The target is Immunity protein 26 from Paenibacillus, or possibly one domain of it. Its binding site spans short helices, strands and connecting loops, and mixes hydrophobic, polar and charged side chains.

Target sequence: MPKKKIESQMGDIFSIAIDDEKFCYGQIVGMDTIVIYDIVVNEGQSIEDITSSSIMFLVHTTDAYIEDGKWHLLGNAPVSENIEFPQYKTYTLDGYVIINHNSNKLRKENKVEETSLTGKKSYTPNVVEEAVKSKFIRNEETPFTQRFLYTK

The starting design is an 85-residue minibinder that meets this site mainly through its first two helices.

Starting sequence: HELTPEEKLEIIEKILKATFKDVREMLKEWKSVSPISLEEIKDFIRQAKRIIKRQIEYYDGDQLDMDIVNEMIDKLADEVLNEVN

All structures here are model-generated, and all binding effects are predicted from them, not measured. Each round changes the parent sequence, meaning the best design so far, and is compared with it.

## Round 1: position 60

What does methionine in place of Asp60 do in the binder's second helix?

Result: Computed binding goes up, and the change is carried forward. Both residues lie against target Thr92 and Leu93. Methionine gives up a hydrogen bond to the Leu93 backbone, but its flexible, nonpolar chain probably suits that leucine better than a charge does. Binder Asp43 also gains a hydrogen bond to target Asn126.

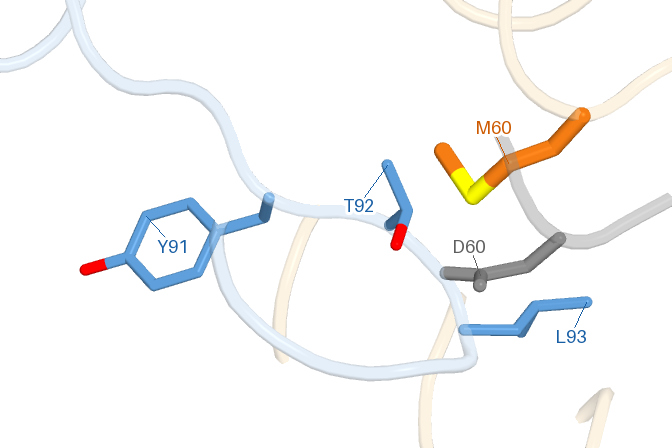
Methionine in place of binder Asp60, with the old side chain gray, the new one orange, and target Tyr91, Thr92 and Leu93 blue. These views use one predicted model apiece and draw its polar contacts as dashes; the text counts only contacts that most of the models share.

## Round 2: position 43

How does the binder fare with lysine in place of Asp43, in the second helix?

Result: It is expected to be a much weaker binder. Aspartate hydrogen-bonds to target Tyr65 and Asn126, whereas lysine only grazes Tyr65 and Thr124. The binder shifts, and its Met26, Trp30 and Phe44 each lose a contact. A short hydrogen-bond acceptor seems to anchor this region.

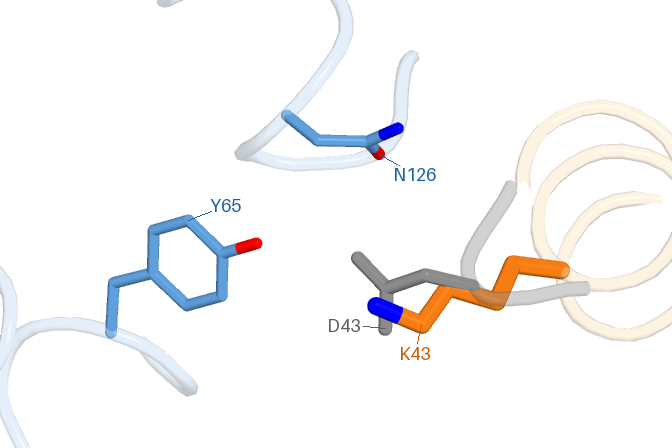
Lysine in place of binder Asp43, with target Tyr65 and Asn126.

## Round 3: position 58

What follows from glycine in place of Tyr58, further along that helix?

Result: Computed binding goes down. The tyrosine rests against target Met31 and Ser103, while glycine makes no lasting contact. Salt bridges from binder Arg50 and Arg54 also disappear. Losing the ring probably costs packing, and glycine may loosen the helix.

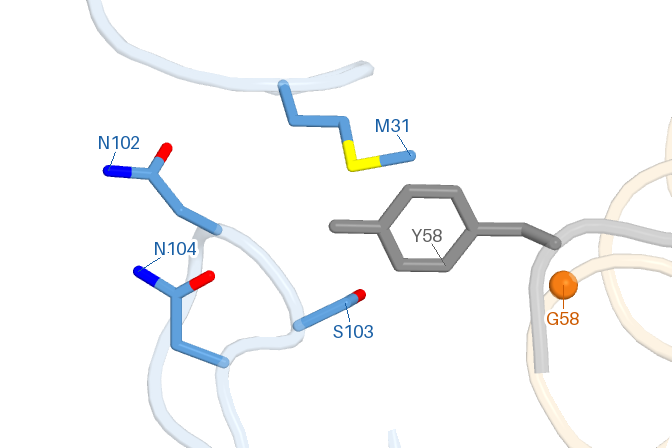
Glycine in place of binder Tyr58, with target Met31 and Ser103.

## Round 4: position 48

What about lysine in place of Ala48, in the middle of the second helix?

Result: By the model, the design is far less likely to bind. Alanine brushes target Thr124 and lysine brushes Ser122, which explains little. Elsewhere, binder Asp43 loses its bond to target Asn126, so the long, charged chain may disturb how the helix sits.

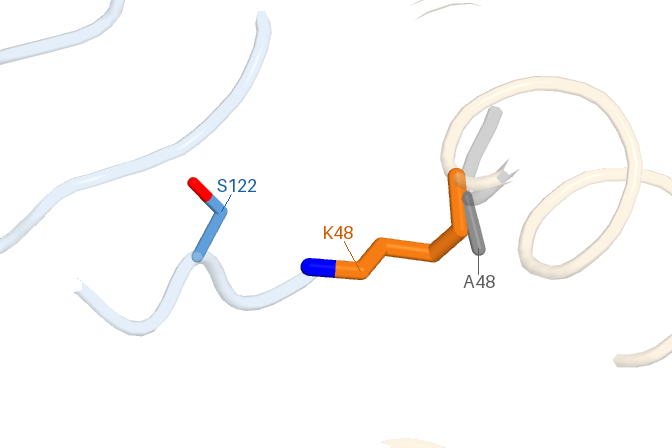
Lysine in place of binder Ala48, with target Ser122 and the old binder laid onto the new pose.

## Round 5: position 59

Does aspartate in place of Tyr59, in the second helix, make a difference?

Result: Computed binding is about level, and the parent sequence stays. Tyrosine touches target Thr90, Ile99 and Lys105 and hydrogen-bonds to Ser103. Aspartate makes just a hydrogen bond to Thr90. That bond, with a new one from the binder's Glu40 backbone to target Asn126, may offset the losses.

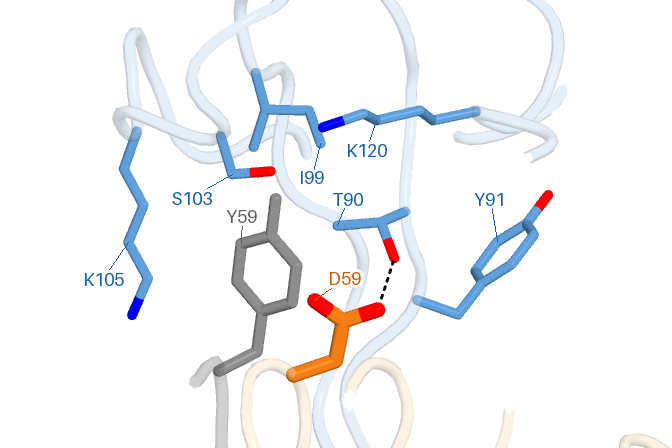
Aspartate in place of binder Tyr59, with target Thr90, Ile99, Ser103 and Lys105.

## Round 6: position 11

In the first helix, what comes of methionine in place of Ile11?

Result: The design is about as likely to bind, by the model, and the change is not kept. Both side chains press against target Leu93, which apparently accepts either hydrophobic shape here.

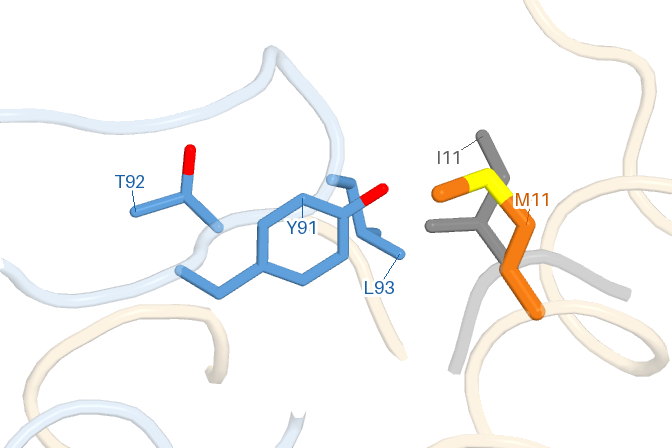
Methionine in place of binder Ile11, with target Tyr91, Thr92 and Leu93.

## Round 7: positions 29 and 44

What happens with serine in place of Glu29 in the first helix and leucine in place of Phe44 in the second?

Result: Computed binding goes down sharply. In the parent sequence, Glu29 lies against target Phe144 and forms a salt bridge with Arg147, while Phe44 covers target Thr124 and Val127. The variant cannot be placed reliably on the target. Losing the charge, the ring or both could be responsible.

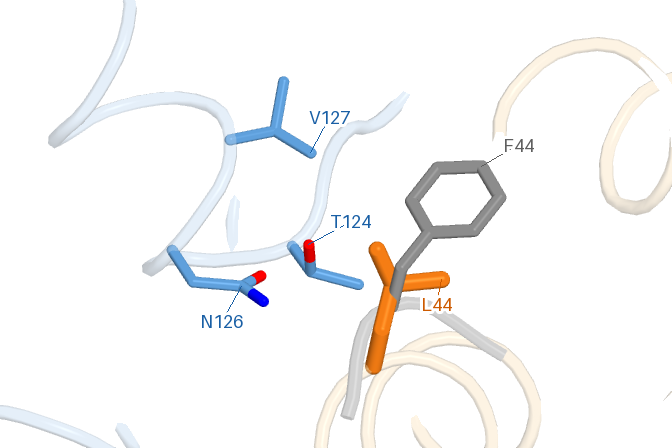
Leucine in place of binder Phe44, with target Thr124, Asn126 and Val127.

## Round 8: position 58

What is the effect of proline in place of Tyr58?

Result: A weaker binder is expected. Like glycine, proline fails to keep the contacts with target Met31 and Ser103. Both replacements also tend to destabilize helices, so the cost may lie in backbone shape as well as lost packing.

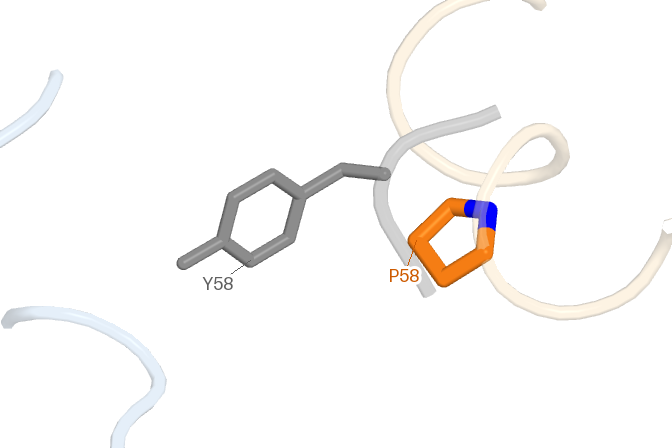
Proline in place of binder Tyr58, with the old binder laid onto the new pose and no target residue close enough to draw.

## Round 9: position 8

Early in the first helix, how does leucine in place of Lys8 fare?

Result: The model makes this design much less likely to bind. Both residues lie against target Leu93, so the direct contact does not explain the drop. Other contacts vanish: binder Leu64 leaves that same leucine, and binder Tyr59 leaves target Thr90 and Lys105.

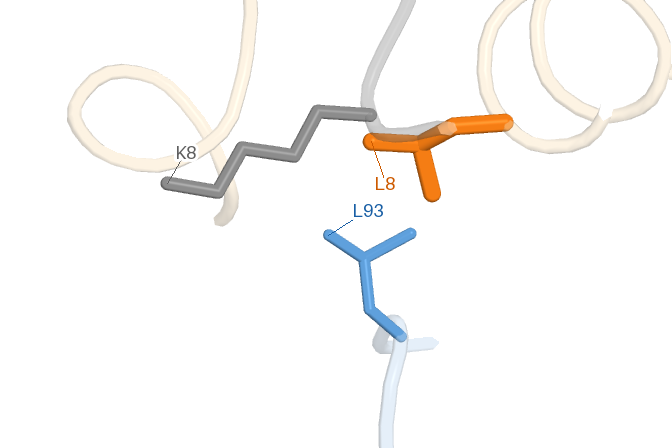
Leucine in place of binder Lys8, with target Leu93.

## Round 10: positions 18 and 26

What do isoleucine in place of Ala18 and glutamate in place of Met26 do together in the first helix?

Result: The design is expected to be a stronger binder, and both changes enter the parent sequence. Isoleucine reaches target Tyr91, where alanine has no stable contact. Glutamate keeps methionine's contacts with target Tyr123 and Val127 but loses Phe144. Added hydrophobic packing may help, as may an acid near target Lys121, but neither change is tested alone.

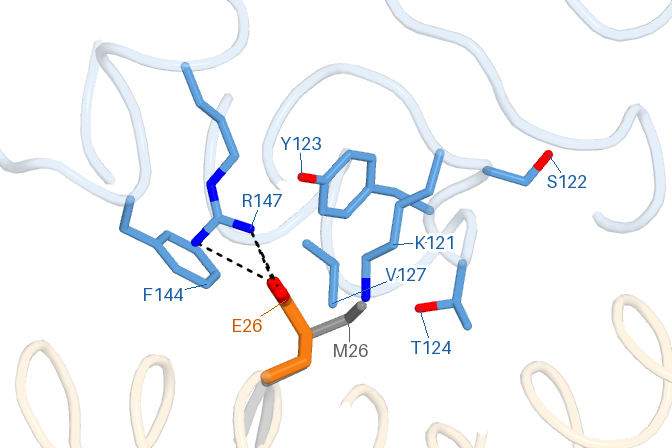
Glutamate in place of binder Met26, with target Lys121, Tyr123, Val127 and Phe144.

## Round 11: positions 3 and 60

What about glutamate in place of Leu3, in the binder's opening loop, with isoleucine in place of Met60?

Result: Computed binding goes down. Glutamate loses leucine's faint touch on target Leu93. Isoleucine only skims Leu93, where methionine lies against both it and Thr92. Binder Tyr58 and Tyr59 also lose contacts. This round alone cannot separate the two changes.

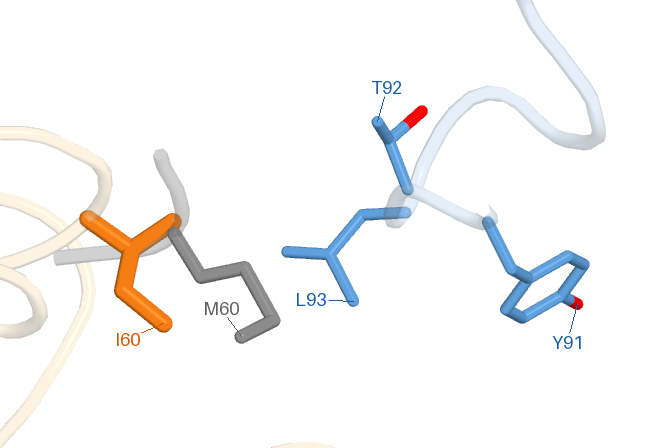
Isoleucine in place of binder Met60, with target Tyr91, Thr92 and Leu93.

## Round 12: positions 3 and 14

How does the design respond to aspartate in place of Leu3 and, in the first helix, serine in place of Lys14?

Result: It is expected to bind about equally well, so the parent sequence stands. Only a glancing contact between binder Leu3 and target Leu93 is lost. Neither lysine nor serine at position 14 engages the target consistently.

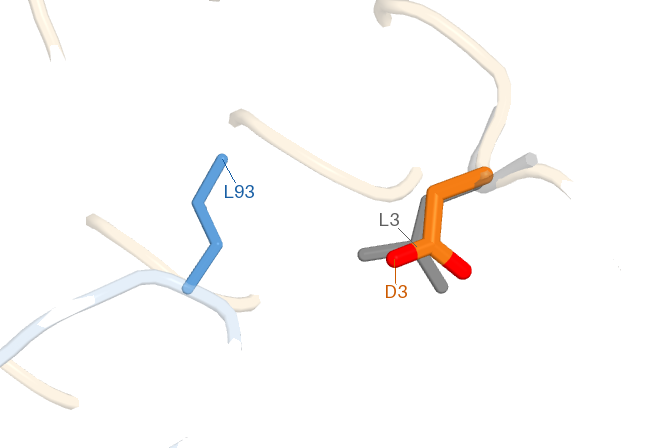
Aspartate in place of binder Leu3, with target Leu93.

## Round 13: position 60

What does isoleucine in place of Met60 do alone?

Result: The design is less likely to bind, by the model, so this change could account for round 11. Isoleucine holds neither target Thr92 nor Leu93, and binder Leu64 loses Leu93 too. Being hydrophobic is apparently not enough: methionine's longer, unbranched chain probably supplies the needed reach.

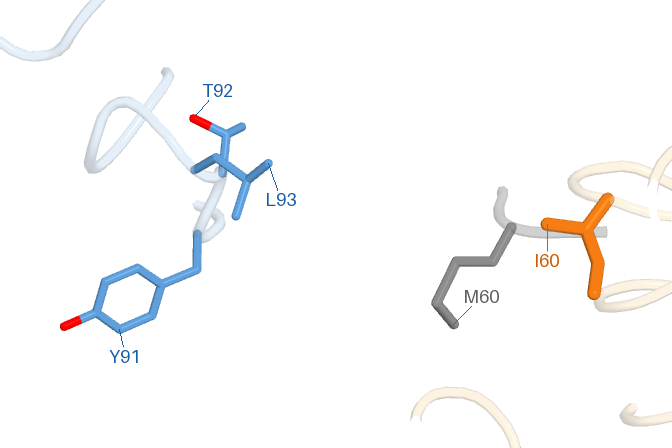
Isoleucine alone in place of binder Met60, with target Tyr91, Thr92 and Leu93.

## Round 14: positions 29 and 59

What comes of tyrosine in place of Glu29 together with leucine in place of Tyr59?

Result: This is expected to be a weaker binder. The new tyrosine meets target Thr142 and Phe144 but cannot keep the salt bridge to Arg147. Leucine trades target Thr90 and Ile99 for Ser103 and a backbone hydrogen bond to Lys105. Since position 59 tolerates aspartate, the lost salt bridge is a plausible but unproven cause.

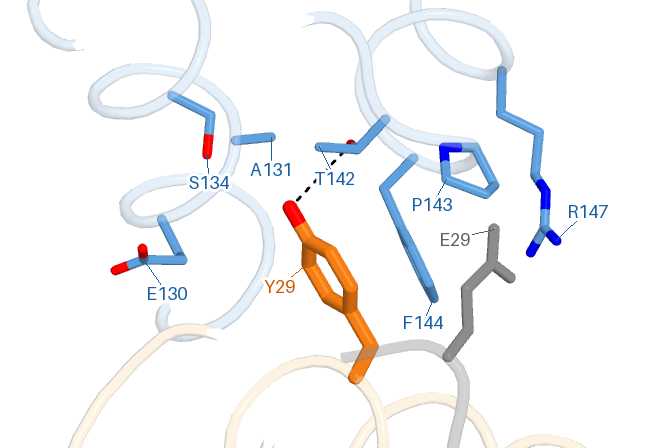
Tyrosine in place of binder Glu29, with target Thr142, Phe144 and Arg147.

## Round 15: position 51

In the second helix, what follows from asparagine in place of Ile51?

Result: Computed binding goes down steeply. Isoleucine nestles against target Thr62, Ser122 and Thr124, while asparagine hardly reaches the first two. Binder Asp43 also loses both hydrogen bonds. Despite their hydroxyl groups, these target residues seem to favor a nonpolar partner, which can pack against their carbon atoms.

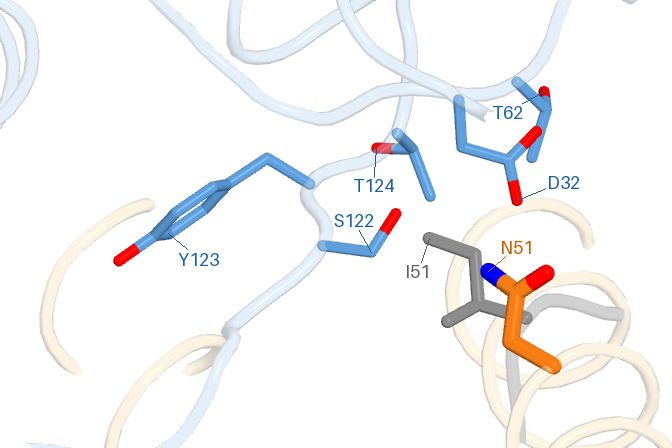
Asparagine in place of binder Ile51, with target Thr62, Ser122 and Thr124.

## Round 16: position 47

One turn earlier in that helix, what does asparagine in place of Gln47 do?

Result: By the model, the design is more likely to bind, and it becomes the parent sequence. Asparagine keeps the contacts with target Thr124 and Pro125, gives up Tyr65 and adds a hydrogen bond to Asn126. The shorter chain probably positions its amide better. Binder Glu26 also gains a hydrogen bond to target Thr124.

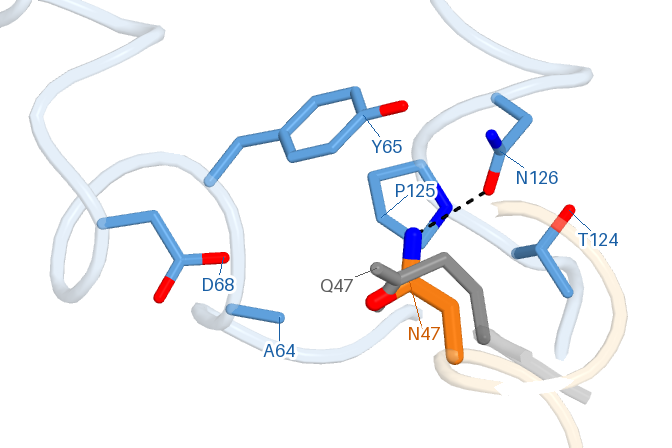
Asparagine in place of binder Gln47, with target Tyr65, Thr124, Pro125 and Asn126.

## Round 17: positions 30 and 54

What happens with tyrosine in place of Trp30 in the first helix and lysine in place of Arg54 in the second?

Result: Computed binding hardly moves, and neither change is kept. Tyrosine preserves the packing against target Asn126, Val127 and Glu130 but loses the hydrogen bond to Glu130. Lysine retains the salt bridge to target Asp63 and drops the bonds to Thr62 and Glu67. It also avoids arginine's close approach to the like-charged target Lys5, which may compensate.

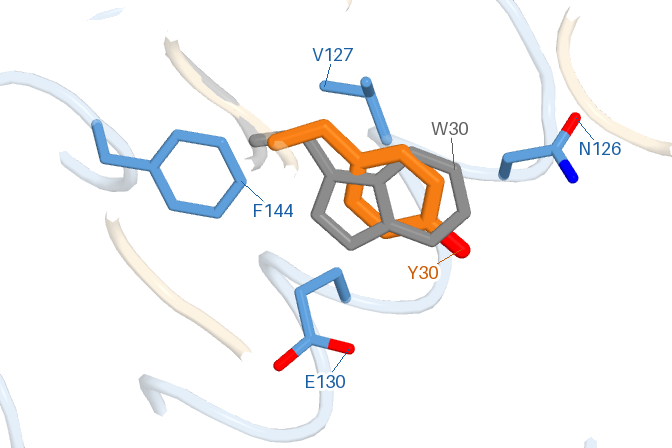
Tyrosine in place of binder Trp30, with target Asn126, Val127 and Glu130.

## What the predictions favor

The best design comes from round 16 and carries Ile18, Glu26, Asn47 and Met60. It has a confidently modelled interface and is expected to be a much stronger binder than the start.

Final sequence: HELTPEEKLEIIEKILKITFKDVREELKEWKSVSPISLEEIKDFIRNAKRIIKRQIEYYMGDQLDMDIVNEMIDKLADEVLNEVN

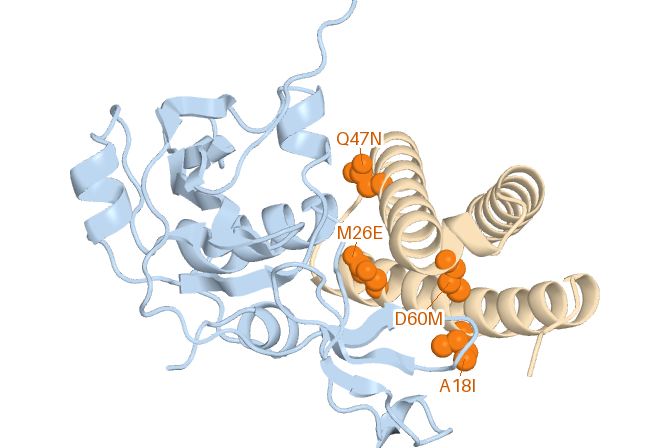
The final complex, with the target pale blue, the binder pale orange and the side chains that differ from the start as orange spheres.

Around target Tyr91, Thr92 and Leu93, the predictions favor hydrophobic cover, especially a long, flexible methionine at binder position 60. They favor nonpolar Ile51 against target Thr62 and Thr124, and Tyr58 against target Met31 and Ser103. At target Asn126 they favor short hydrogen-bonding partners, binder Asp43 and Asn47.

Evidence from paired changes is less certain. It supports binder Ile18 with Glu26, which pairs with target Lys121 in the final model, and keeping binder Glu29 opposite target Arg147 and Phe44 against target Thr124. Tryptophan or tyrosine appears to serve at binder position 30, and arginine or lysine at 54. Positions 3, 11, 14 and 59 show some latitude.

The changes that the predictions suggest avoiding are lysine at binder position 43 or 48, leucine at 8, asparagine at 51, glycine or proline at 58, and isoleucine at 60.